Side-chain changes in a nanobody against an AraC family protein

The starting design is a 113-residue nanobody (VHH) modelled against a mostly helical surface of an AraC family helix-turn-helix protein from Bacteroidales, possibly just one domain of it. All structures and binding changes here are computed, coming from a prediction of each variant's interface rather than from measurement.

Target: MSSTAYSSTNSTVESNEPVSKVYTYLFNHYKEKITLREIADYVKQNPSALCRYFRQRTDKSIFQCLAEIRVEHACKLLSYSNLSVSQIAYESGYGNVPYFIKQFESVTQHTPKEYRNQIENIK

Starting design: QVQLQESGGGLVQAGGSLRLSCAASGNSAAFNIMGWYRQAPGKEREFVAAIAPFDILHYADSVKGRFTISRDNAKNTVYLQMNSLKPEDTAVYYCASISSGYWGQGTQVTVSS

Computed backbone of the complex, before any changes:
């Protein structure tokens, strides 16, 4: 049940809607290792039930959404910094550079190197 | 294969506004870095604005705060809203698919004093 605490009982309000809580957790933790158990504990739901509910409501898995958040951060780093692809992978929450490259390609249709070259060629 | 068609150029008074459109055909522009460049007579082509995946935006310093790039993925179209136009903005404006290396034919923008 969603609960909005705009009454006198709460000073800070977060939506109790499970999708909103998942996104809140992802935005606060995407740079770190994340497990489904941790997300489910935060949302206070069974992991399997949460996954089904999330996909039904969003048409994406939780980890697809995590990948998109991480890759967006990586795109910003590729655009605005001189960090190596390896450093960007770790700064975006990946512990494995080859896996980062695969995820980046899946989301953007480009490798991180191709993406950076395109940004550099803007000028 | 991508084809790009610009429109919306013309003559405008200083301080006025124009909106350029770039219709893309072929590959989806949603995954590409799309941009606008301009070339005044006797000058080198210069970068104006670009839009990358996740709508990450890039602007030349000379147009920041005056120009806005955007896109409509459903129409496969990129826009350049140009406000507070100055005579030095006079140029042929080119749409480009930076990711794929394709260019439009250009549209003339003329800003009179």
């Amino acid at each position: 049940m969603s609960s909005t605490a705009y009454s006198s009982t709460n000073s800070t309000v977060e939506s109790n809607e499970p999708v909103s809580k998942v996104y809140t957790y992802l935005f606060n933790h995407y740079k770190e290792k994340i497990t489904l158990r941790e997300i489910a504990d935060y949302v206070k739901q069974n992991p399997s039930a949460l996954c089904r509910y999330f996909r039904q409501r969003t048409d994406k898995s939780i980890f697809q959404c995590l990948a998109e958040i991480r890759v967006e951060h990586a795109c910003k780093l590729l655009s605005y910094s001189n960090l190596s692809v390896s450093q960007i992978a770790y700064e975006s929450g990946y512990g494995n550079v080859p896996y980062f490259i695969k995820q980046f390609e899946s989301v953007t249709q480009h490798t991180p190197k191709e993406y950076r070259n395109q940004i550099e060629n803007i000028k | 294969q991508v084809q790009l068609q610009e429109s919306g150029g013309g003559l405008v008074q200083a301080g006025g506004s124009l909106r350029l459109s770039c219709a893309a055909s072929g590959n989806s522009a949603a995954f590409n870095i799309m941009g606008w460049y301009r070339q005044a007579p006797g000058k080198e082509r210069e970068f104006v604005a670009a839009i990358a995946p996740f709508d990450i935006l890039h602007y030349a310093d000379s147009v920041k705060g005056r120009f806005t790039i955007s896109r409509d993925n459903a129409k496969n179209t990129v826009y350049l809203q140009m406000n507070s136009l100055k005579p030095e903005d006079t140029a042929v404006y080119y749409c480009a698919s930076i990711s794929s290396g394709y260019w439009g034919q250009g549209t003339q923008v003329t800003v009179s004093s």

Numbering runs sequentially along each chain, without an antibody scheme. In CDR2, the binder's Phe54 lies against target Val71, Glu72, Cys75 and Val107, Ile56 against Cys75, Lys76 and Tyr80, and Pro53 against Tyr115. The backbone of binder Leu57 hydrogen bonds to target Tyr80.

Near the target's C terminus, Ile122 is surrounded by the binder's Ile33, Phe47, Ala50, His58 and Ile98, and its backbone hydrogen bonds to binder Tyr37. In CDR1, Phe31 meets target Gln109 and His110, while Ser99 in CDR3 hydrogen bonds to target Gln118. Each variant is built on and compared with the best design so far, which I call the baseline.

1. With Phe54 to Trp in CDR2, predicted binding weakens. The binder's phenyl ring fits against target Val71, Glu72, Cys75 and Val107, a largely nonpolar patch. The tryptophan variant has no reliable placement, so its contacts can't be read. The larger indole may suit that space less well, and Phe54 stays.

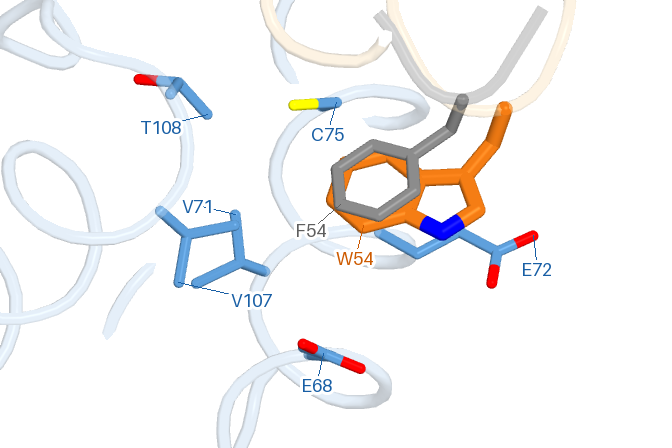
Phe54 to Trp near target Val71, Glu72, Cys75 and Val107, with the old side chain in gray, the new one in orange and target residues in blue. The close-ups each come from a single predicted structure, whose polar contacts are dashed; the text counts only contacts that most of the models share.

2. Given Phe31 to Ile in CDR1, the variant is expected to roughly equal the baseline in binding the target. Isoleucine rests against target Gln109 just as phenylalanine does, though the backbone hydrogen bond to target His110 disappears. Apparently neither the ring nor that bond is essential here. With nothing gained, the baseline keeps Phe31.

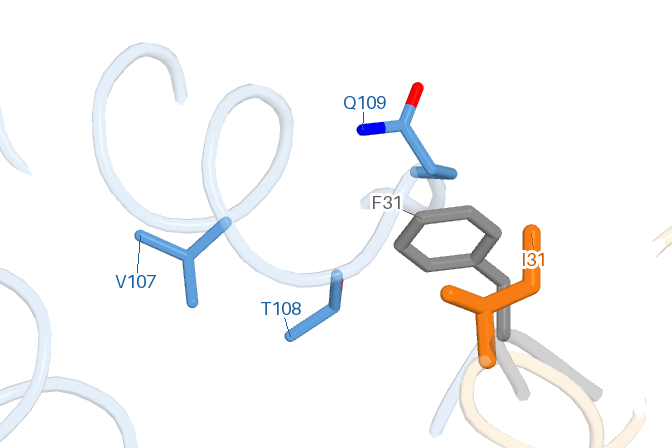
Phe31 to Ile beside target Val107, Thr108 and Gln109.

3. If Asn32 in CDR1 changes to Tyr, affinity for the target will probably decrease. The asparagine only grazes target His110, and the variant can't be positioned with any certainty, so contacts don't explain the loss. A big ring may be hard to accommodate with the neighbouring side chains as they stand. The substitution is dropped.

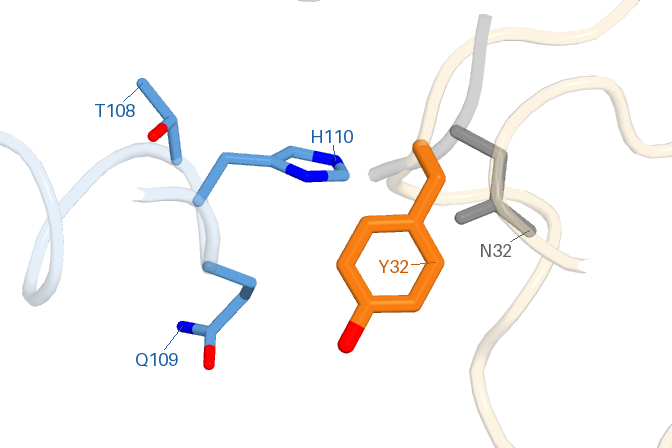
Asn32 to Tyr near target Thr108, Gln109 and His110.

4. Relative to the baseline, Pro53 to Ile in CDR2 makes the nanobody a better predicted binder. Proline touches only target Tyr115, whereas isoleucine keeps that contact and also reaches Thr108. Elsewhere, binder His58 loses contact with target Tyr80. A longer nonpolar side chain plausibly fills the space between the tyrosine ring and the threonine better, and removing proline may also relax the loop. Ile53 joins the baseline.

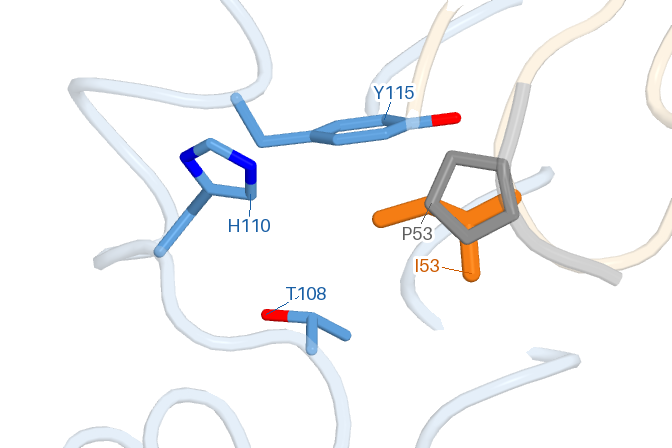
Pro53 to Ile among target Thr108, His110 and Tyr115.

5. The Phe54 to His variant, modelled with the target, looks like a much weaker binder. No dependable pose emerges to replace the one with phenylalanine against target Val71, Glu72, Cys75 and Val107. Histidine is a flat ring too, but it is smaller and its nitrogens need hydrogen bond partners. Valine and cysteine offer little of that, which may explain the drop. Phe54 is retained.

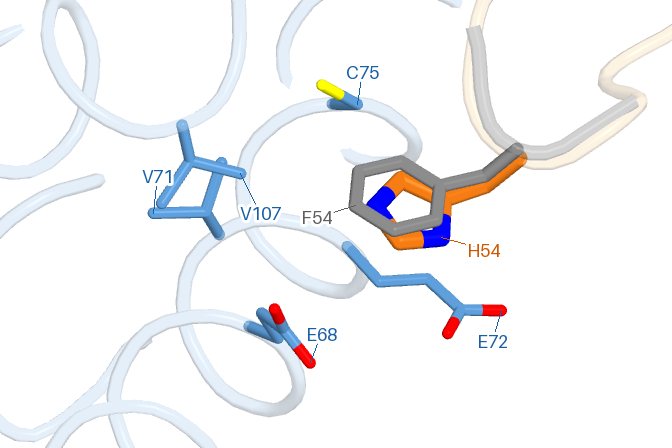
Phe54 to His, laid onto the earlier design's pose, near target Val71, Glu72, Cys75 and Val107.

6. Next is His58 to Phe in CDR2, and computed affinity improves. Both rings lie against target Ile119 and Ile122. Binder Ile53 gains contact with target Cys75, while the backbone hydrogen bond from binder Leu57 to target Tyr80 is lost. Since position 58 keeps its partners, the likely benefit is a better chemical match: isoleucines can't satisfy a polar ring but pair well with a hydrocarbon one. Phe58 is carried forward alongside Ile53.

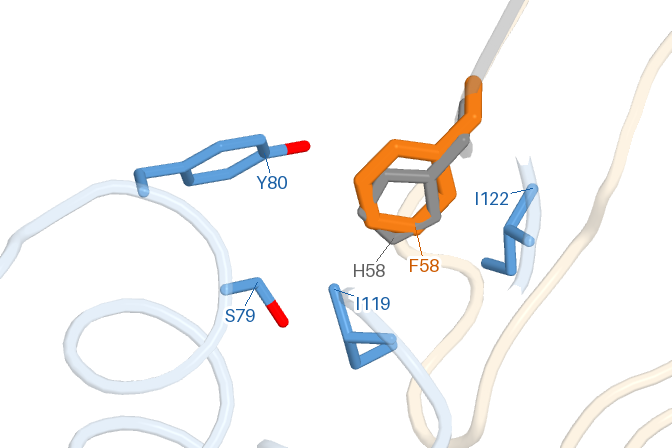
His58 to Phe beside target Tyr80, Ile119 and Ile122.

7. With Phe54 to Trp, now in the presence of Ile53 and Phe58, predicted binding weakens sharply. In this baseline the phenylalanine touches target Val71, Glu72 and Cys75. Tryptophan keeps those, reaches Val107 and adds a hydrogen bond to Glu72, so the contacts alone don't account for the result. An awkward fit of the larger ring is possible and would agree with variant 1. Extra contacts don't guarantee a better interface, and Phe54 remains.

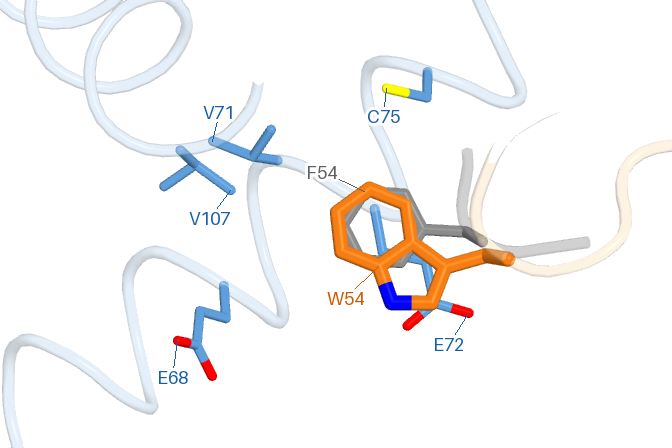
Phe54 to Trp with target Glu68, Val71, Glu72, Cys75 and Val107.

8. Given Phe58 to Leu together with Ser99 to Phe, the variant is expected to fall far short of the baseline. The first removes the ring covering target Ile119 and Ile122. The second puts a bulky group in CDR3 where serine just brushes target His110 and Gln118. The predicted arrangement is too uncertain to inspect, and either lost coverage or new crowding could be responsible. Neither substitution is kept.

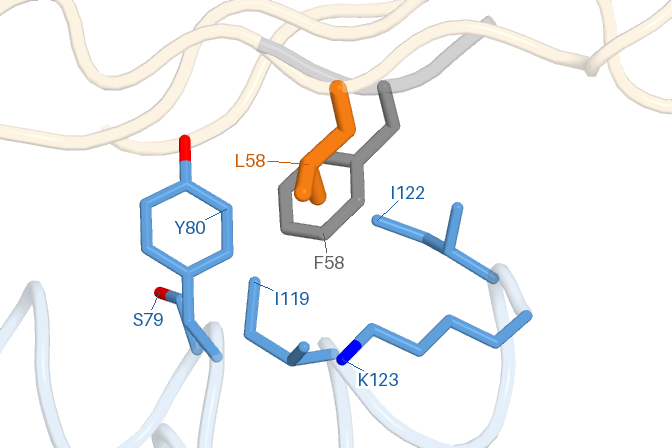
Phe58 to Leu near target Tyr80, Ile119 and Ile122.

9. If Asn32 changes to Arg, affinity will probably fall. In this baseline the asparagine hydrogen bonds to the backbone of target Thr108. Arginine preserves that bond and also lies along Gln109 and hydrogen bonds to it. Binder Leu57 regains its bond to target Tyr80, but binder Ile53 comes away from target Cys75. That lost nonpolar contact, or the cost of pinning down a long charged side chain, may outweigh the additions. Asn32 stays for this round.

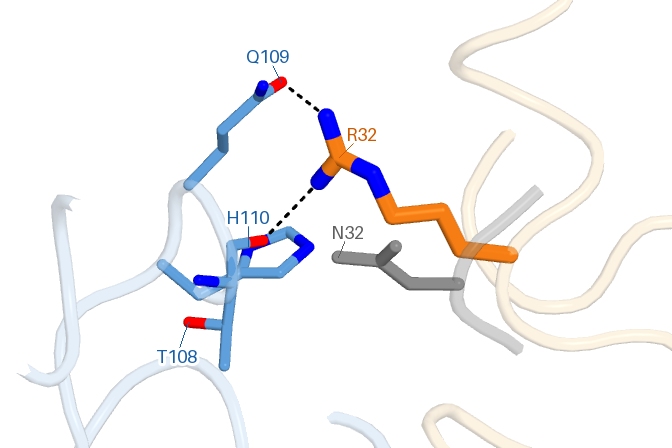
Asn32 to Arg beside target Thr108, Gln109 and His110.

10. Relative to the baseline, Ser28 to Ala plus Ser99 to Leu gives a far poorer predicted binder. Both serines are marginal contacts, Ser28 in CDR1 with target Gln109 and Ser99 with target His110 and Gln118. Each substitution removes a hydroxyl next to polar residues, and leucine adds bulk too. No trustworthy complex is available, and the effects can't be separated, although enlarging position 99 is a feature shared with variant 8. Both serines are retained.

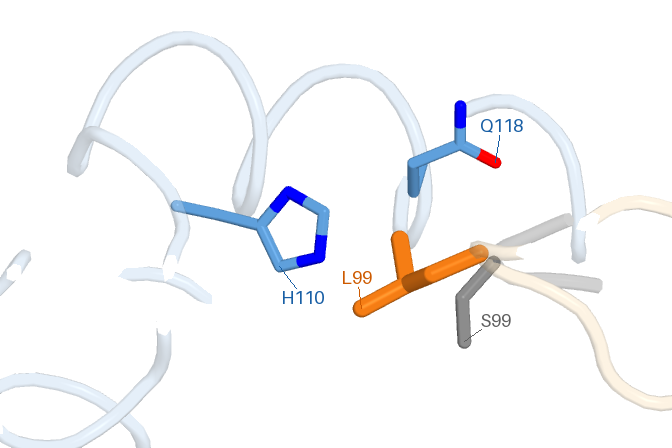
Ser99 to Leu near target His110 and Gln118.

11. The Phe58 to Val variant appears in the model to be a much weaker binder. Its position on the target is unresolved, so I can only reason from the baseline, where the ring spans target Ile119 and Ile122. Valine is nonpolar but short, and probably can't cover both. Hydrophobicity alone seems insufficient here, and Phe58 stays.

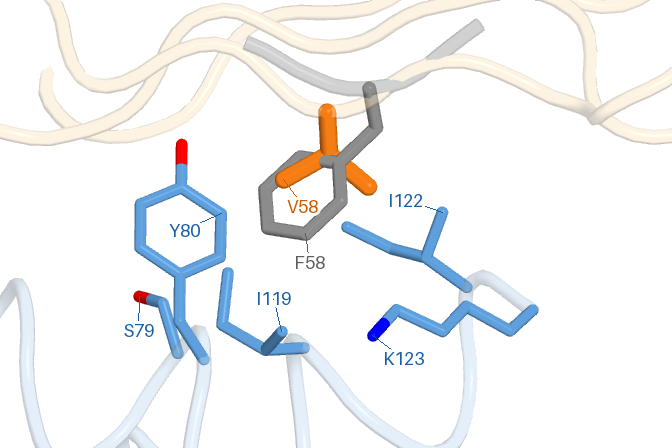
Phe58 to Val near target Tyr80, Ile119 and Ile122.

12. Next comes Asn32 to Tyr with Ile53 to Leu, and computed affinity improves. Position 32 trades its hydrogen bond to the backbone of target Thr108 for ring contacts with His110, Tyr115 and Gln118. Leu53 touches the same target residues as isoleucine: Cys75, Thr108 and Tyr115. Target Tyr80 regains its bond to the binder's Leu57 backbone and now meets Phe58, while binder Ile33 loses contact with target Tyr115. Tyr32 alone lowered predicted binding in variant 3, when Pro53 and His58 were present, so its effect may depend on its surroundings. Neither substitution can be credited separately, and both enter the baseline.

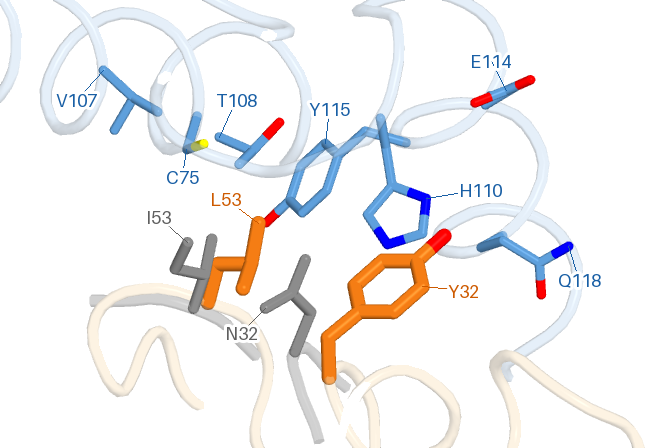
Asn32 to Tyr and Ile53 to Leu with target Cys75, Thr108, His110, Tyr115 and Gln118.

13. With Tyr32 to Glu and Ile33 to Gln in CDR1, predicted binding weakens greatly. The tyrosine covers target His110, Tyr115 and Gln118, and the isoleucine sits against Gln118, Ile119 and Ile122. The variant doesn't settle into a credible pose. Putting charged and polar groups on these ring and hydrocarbon surfaces is probably costly, though I can't say which substitution matters more. Both are discarded.

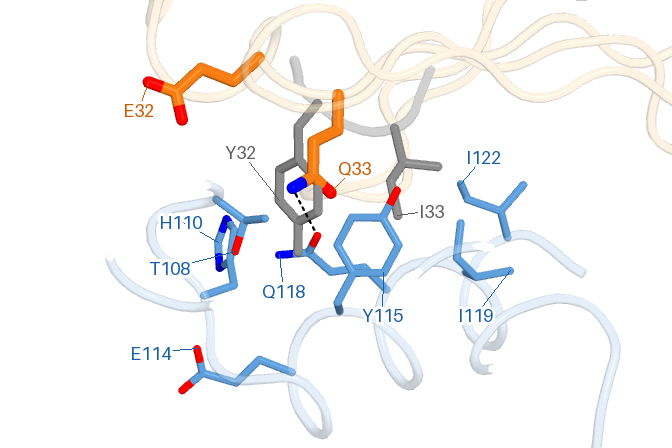
Tyr32 to Glu and Ile33 to Gln near target His110, Tyr115, Gln118, Ile119 and Ile122.

14. Given Phe58 to Leu on its own, the variant is expected to bind less well than the baseline. Phenylalanine now reaches target Ser79, Tyr80, Ile119 and Ile122, but leucine holds only Tyr80 and Ile119. Binder Ile33 also loses target Ile119 and Ile122, and binder Tyr32 loses target Tyr115. As with valine, the smaller side chain seems unable to span the site, and here the loosening extends to CDR1. Phe58 is kept.

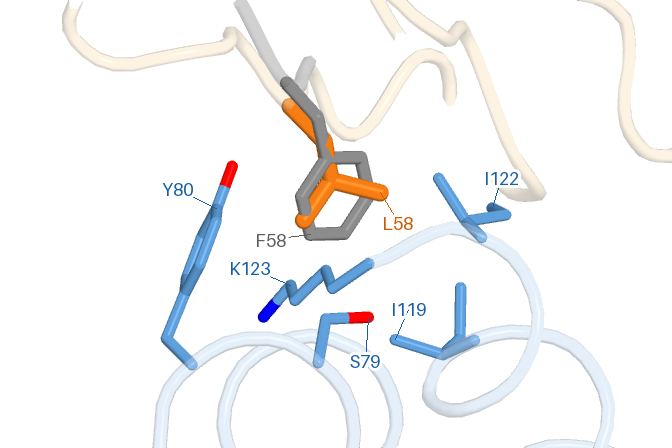
Phe58 to Leu with target Ser79, Tyr80, Ile119 and Ile122.

15. If Ser99 changes to Gln, affinity will probably drop. Serine only skims target Gln118, while glutamine makes fuller contact with it, so the contacts offer no clear explanation. This time the substitution is both isolated and polar. Together with variants 8 and 10, it suggests that added size is unwelcome at this position. Ser99 stays.

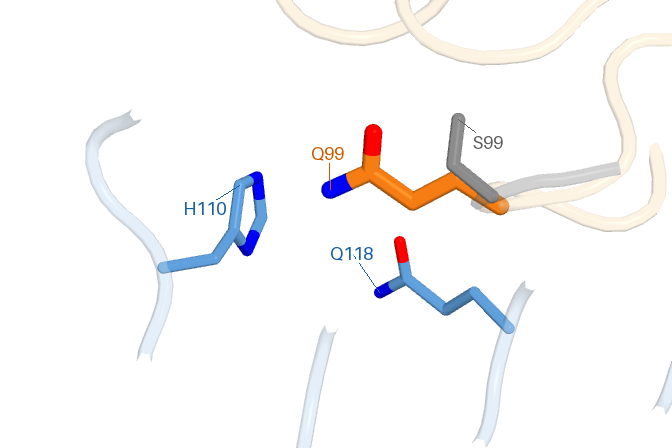
Ser99 to Gln beside target His110 and Gln118.

16. Relative to the baseline, Phe54 to Ala makes the nanobody a far poorer predicted binder. Cutting the side chain back to a methyl removes the ring that lies on target Val71, Glu72 and Cys75, and the model finds no convincing way to seat the variant. Alongside tryptophan and histidine, this points to a site that needs a nonpolar group of about phenylalanine's size. The baseline is unchanged.

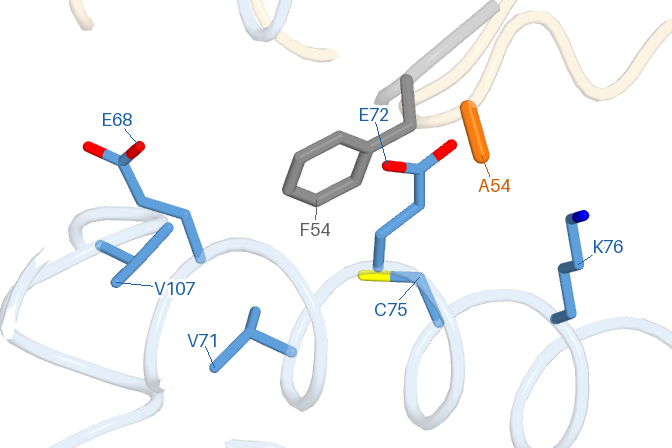
Phe54 to Ala near target Val71, Glu72, Cys75 and Val107.

The best design overall is variant 12, which differs from the start by Asn32 to Tyr, Pro53 to Leu and His58 to Phe. It is predicted to bind far better than the starting design, although confidence in its modelled interface is only moderate.

Final design: QVQLQESGGGLVQAGGSLRLSCAASGNSAAFYIMGWYRQAPGKEREFVAAIALFDILFYADSVKGRFTISRDNAKNTVYLQMNSLKPEDTAVYYCASISSGYWGQGTQVTVSS

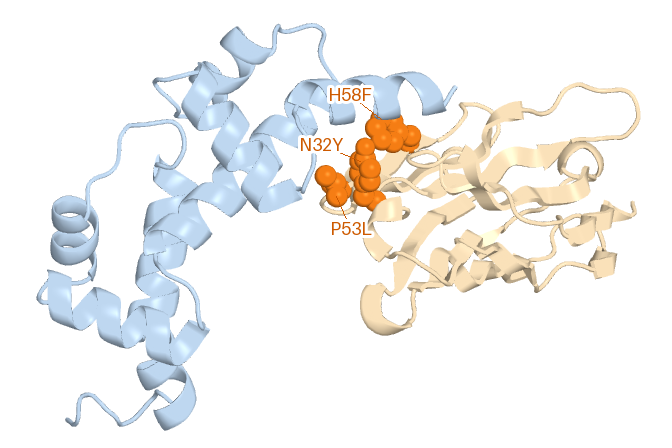
The whole final complex, with the target in pale blue, the binder in pale orange and the side chains that differ from the start as orange spheres.

For this target, the predictions favor well-fitted nonpolar side chains in CDR2. They prefer phenylalanine at binder position 54, against target Val71, Glu72 and Cys75, and again at 58, across Ser79, Tyr80, Ile119 and Ile122. Position 53 does well with a branched aliphatic residue between target Cys75, Thr108 and Tyr115. Tyr32, against target His110, Tyr115 and Gln118, is supported only in combination with Leu53.

The final model also keeps binder Ile33, Tyr37, Phe47, Ala50 and Ile98 around target Ile122, and binder Ile56 and the Leu57 backbone at target Tyr80, though none of these is tested alone. Position 31 tolerates either Phe or Ile in the starting design.

The predictions argue against Trp, His or Ala at 54, a polar ring or smaller aliphatic residue at 58, Arg at 32, the Glu32 and Gln33 pair, and enlarging Ser99. Overall they favor matching the shape of the target's nonpolar patches over simply adding contacts or hydrogen bonds.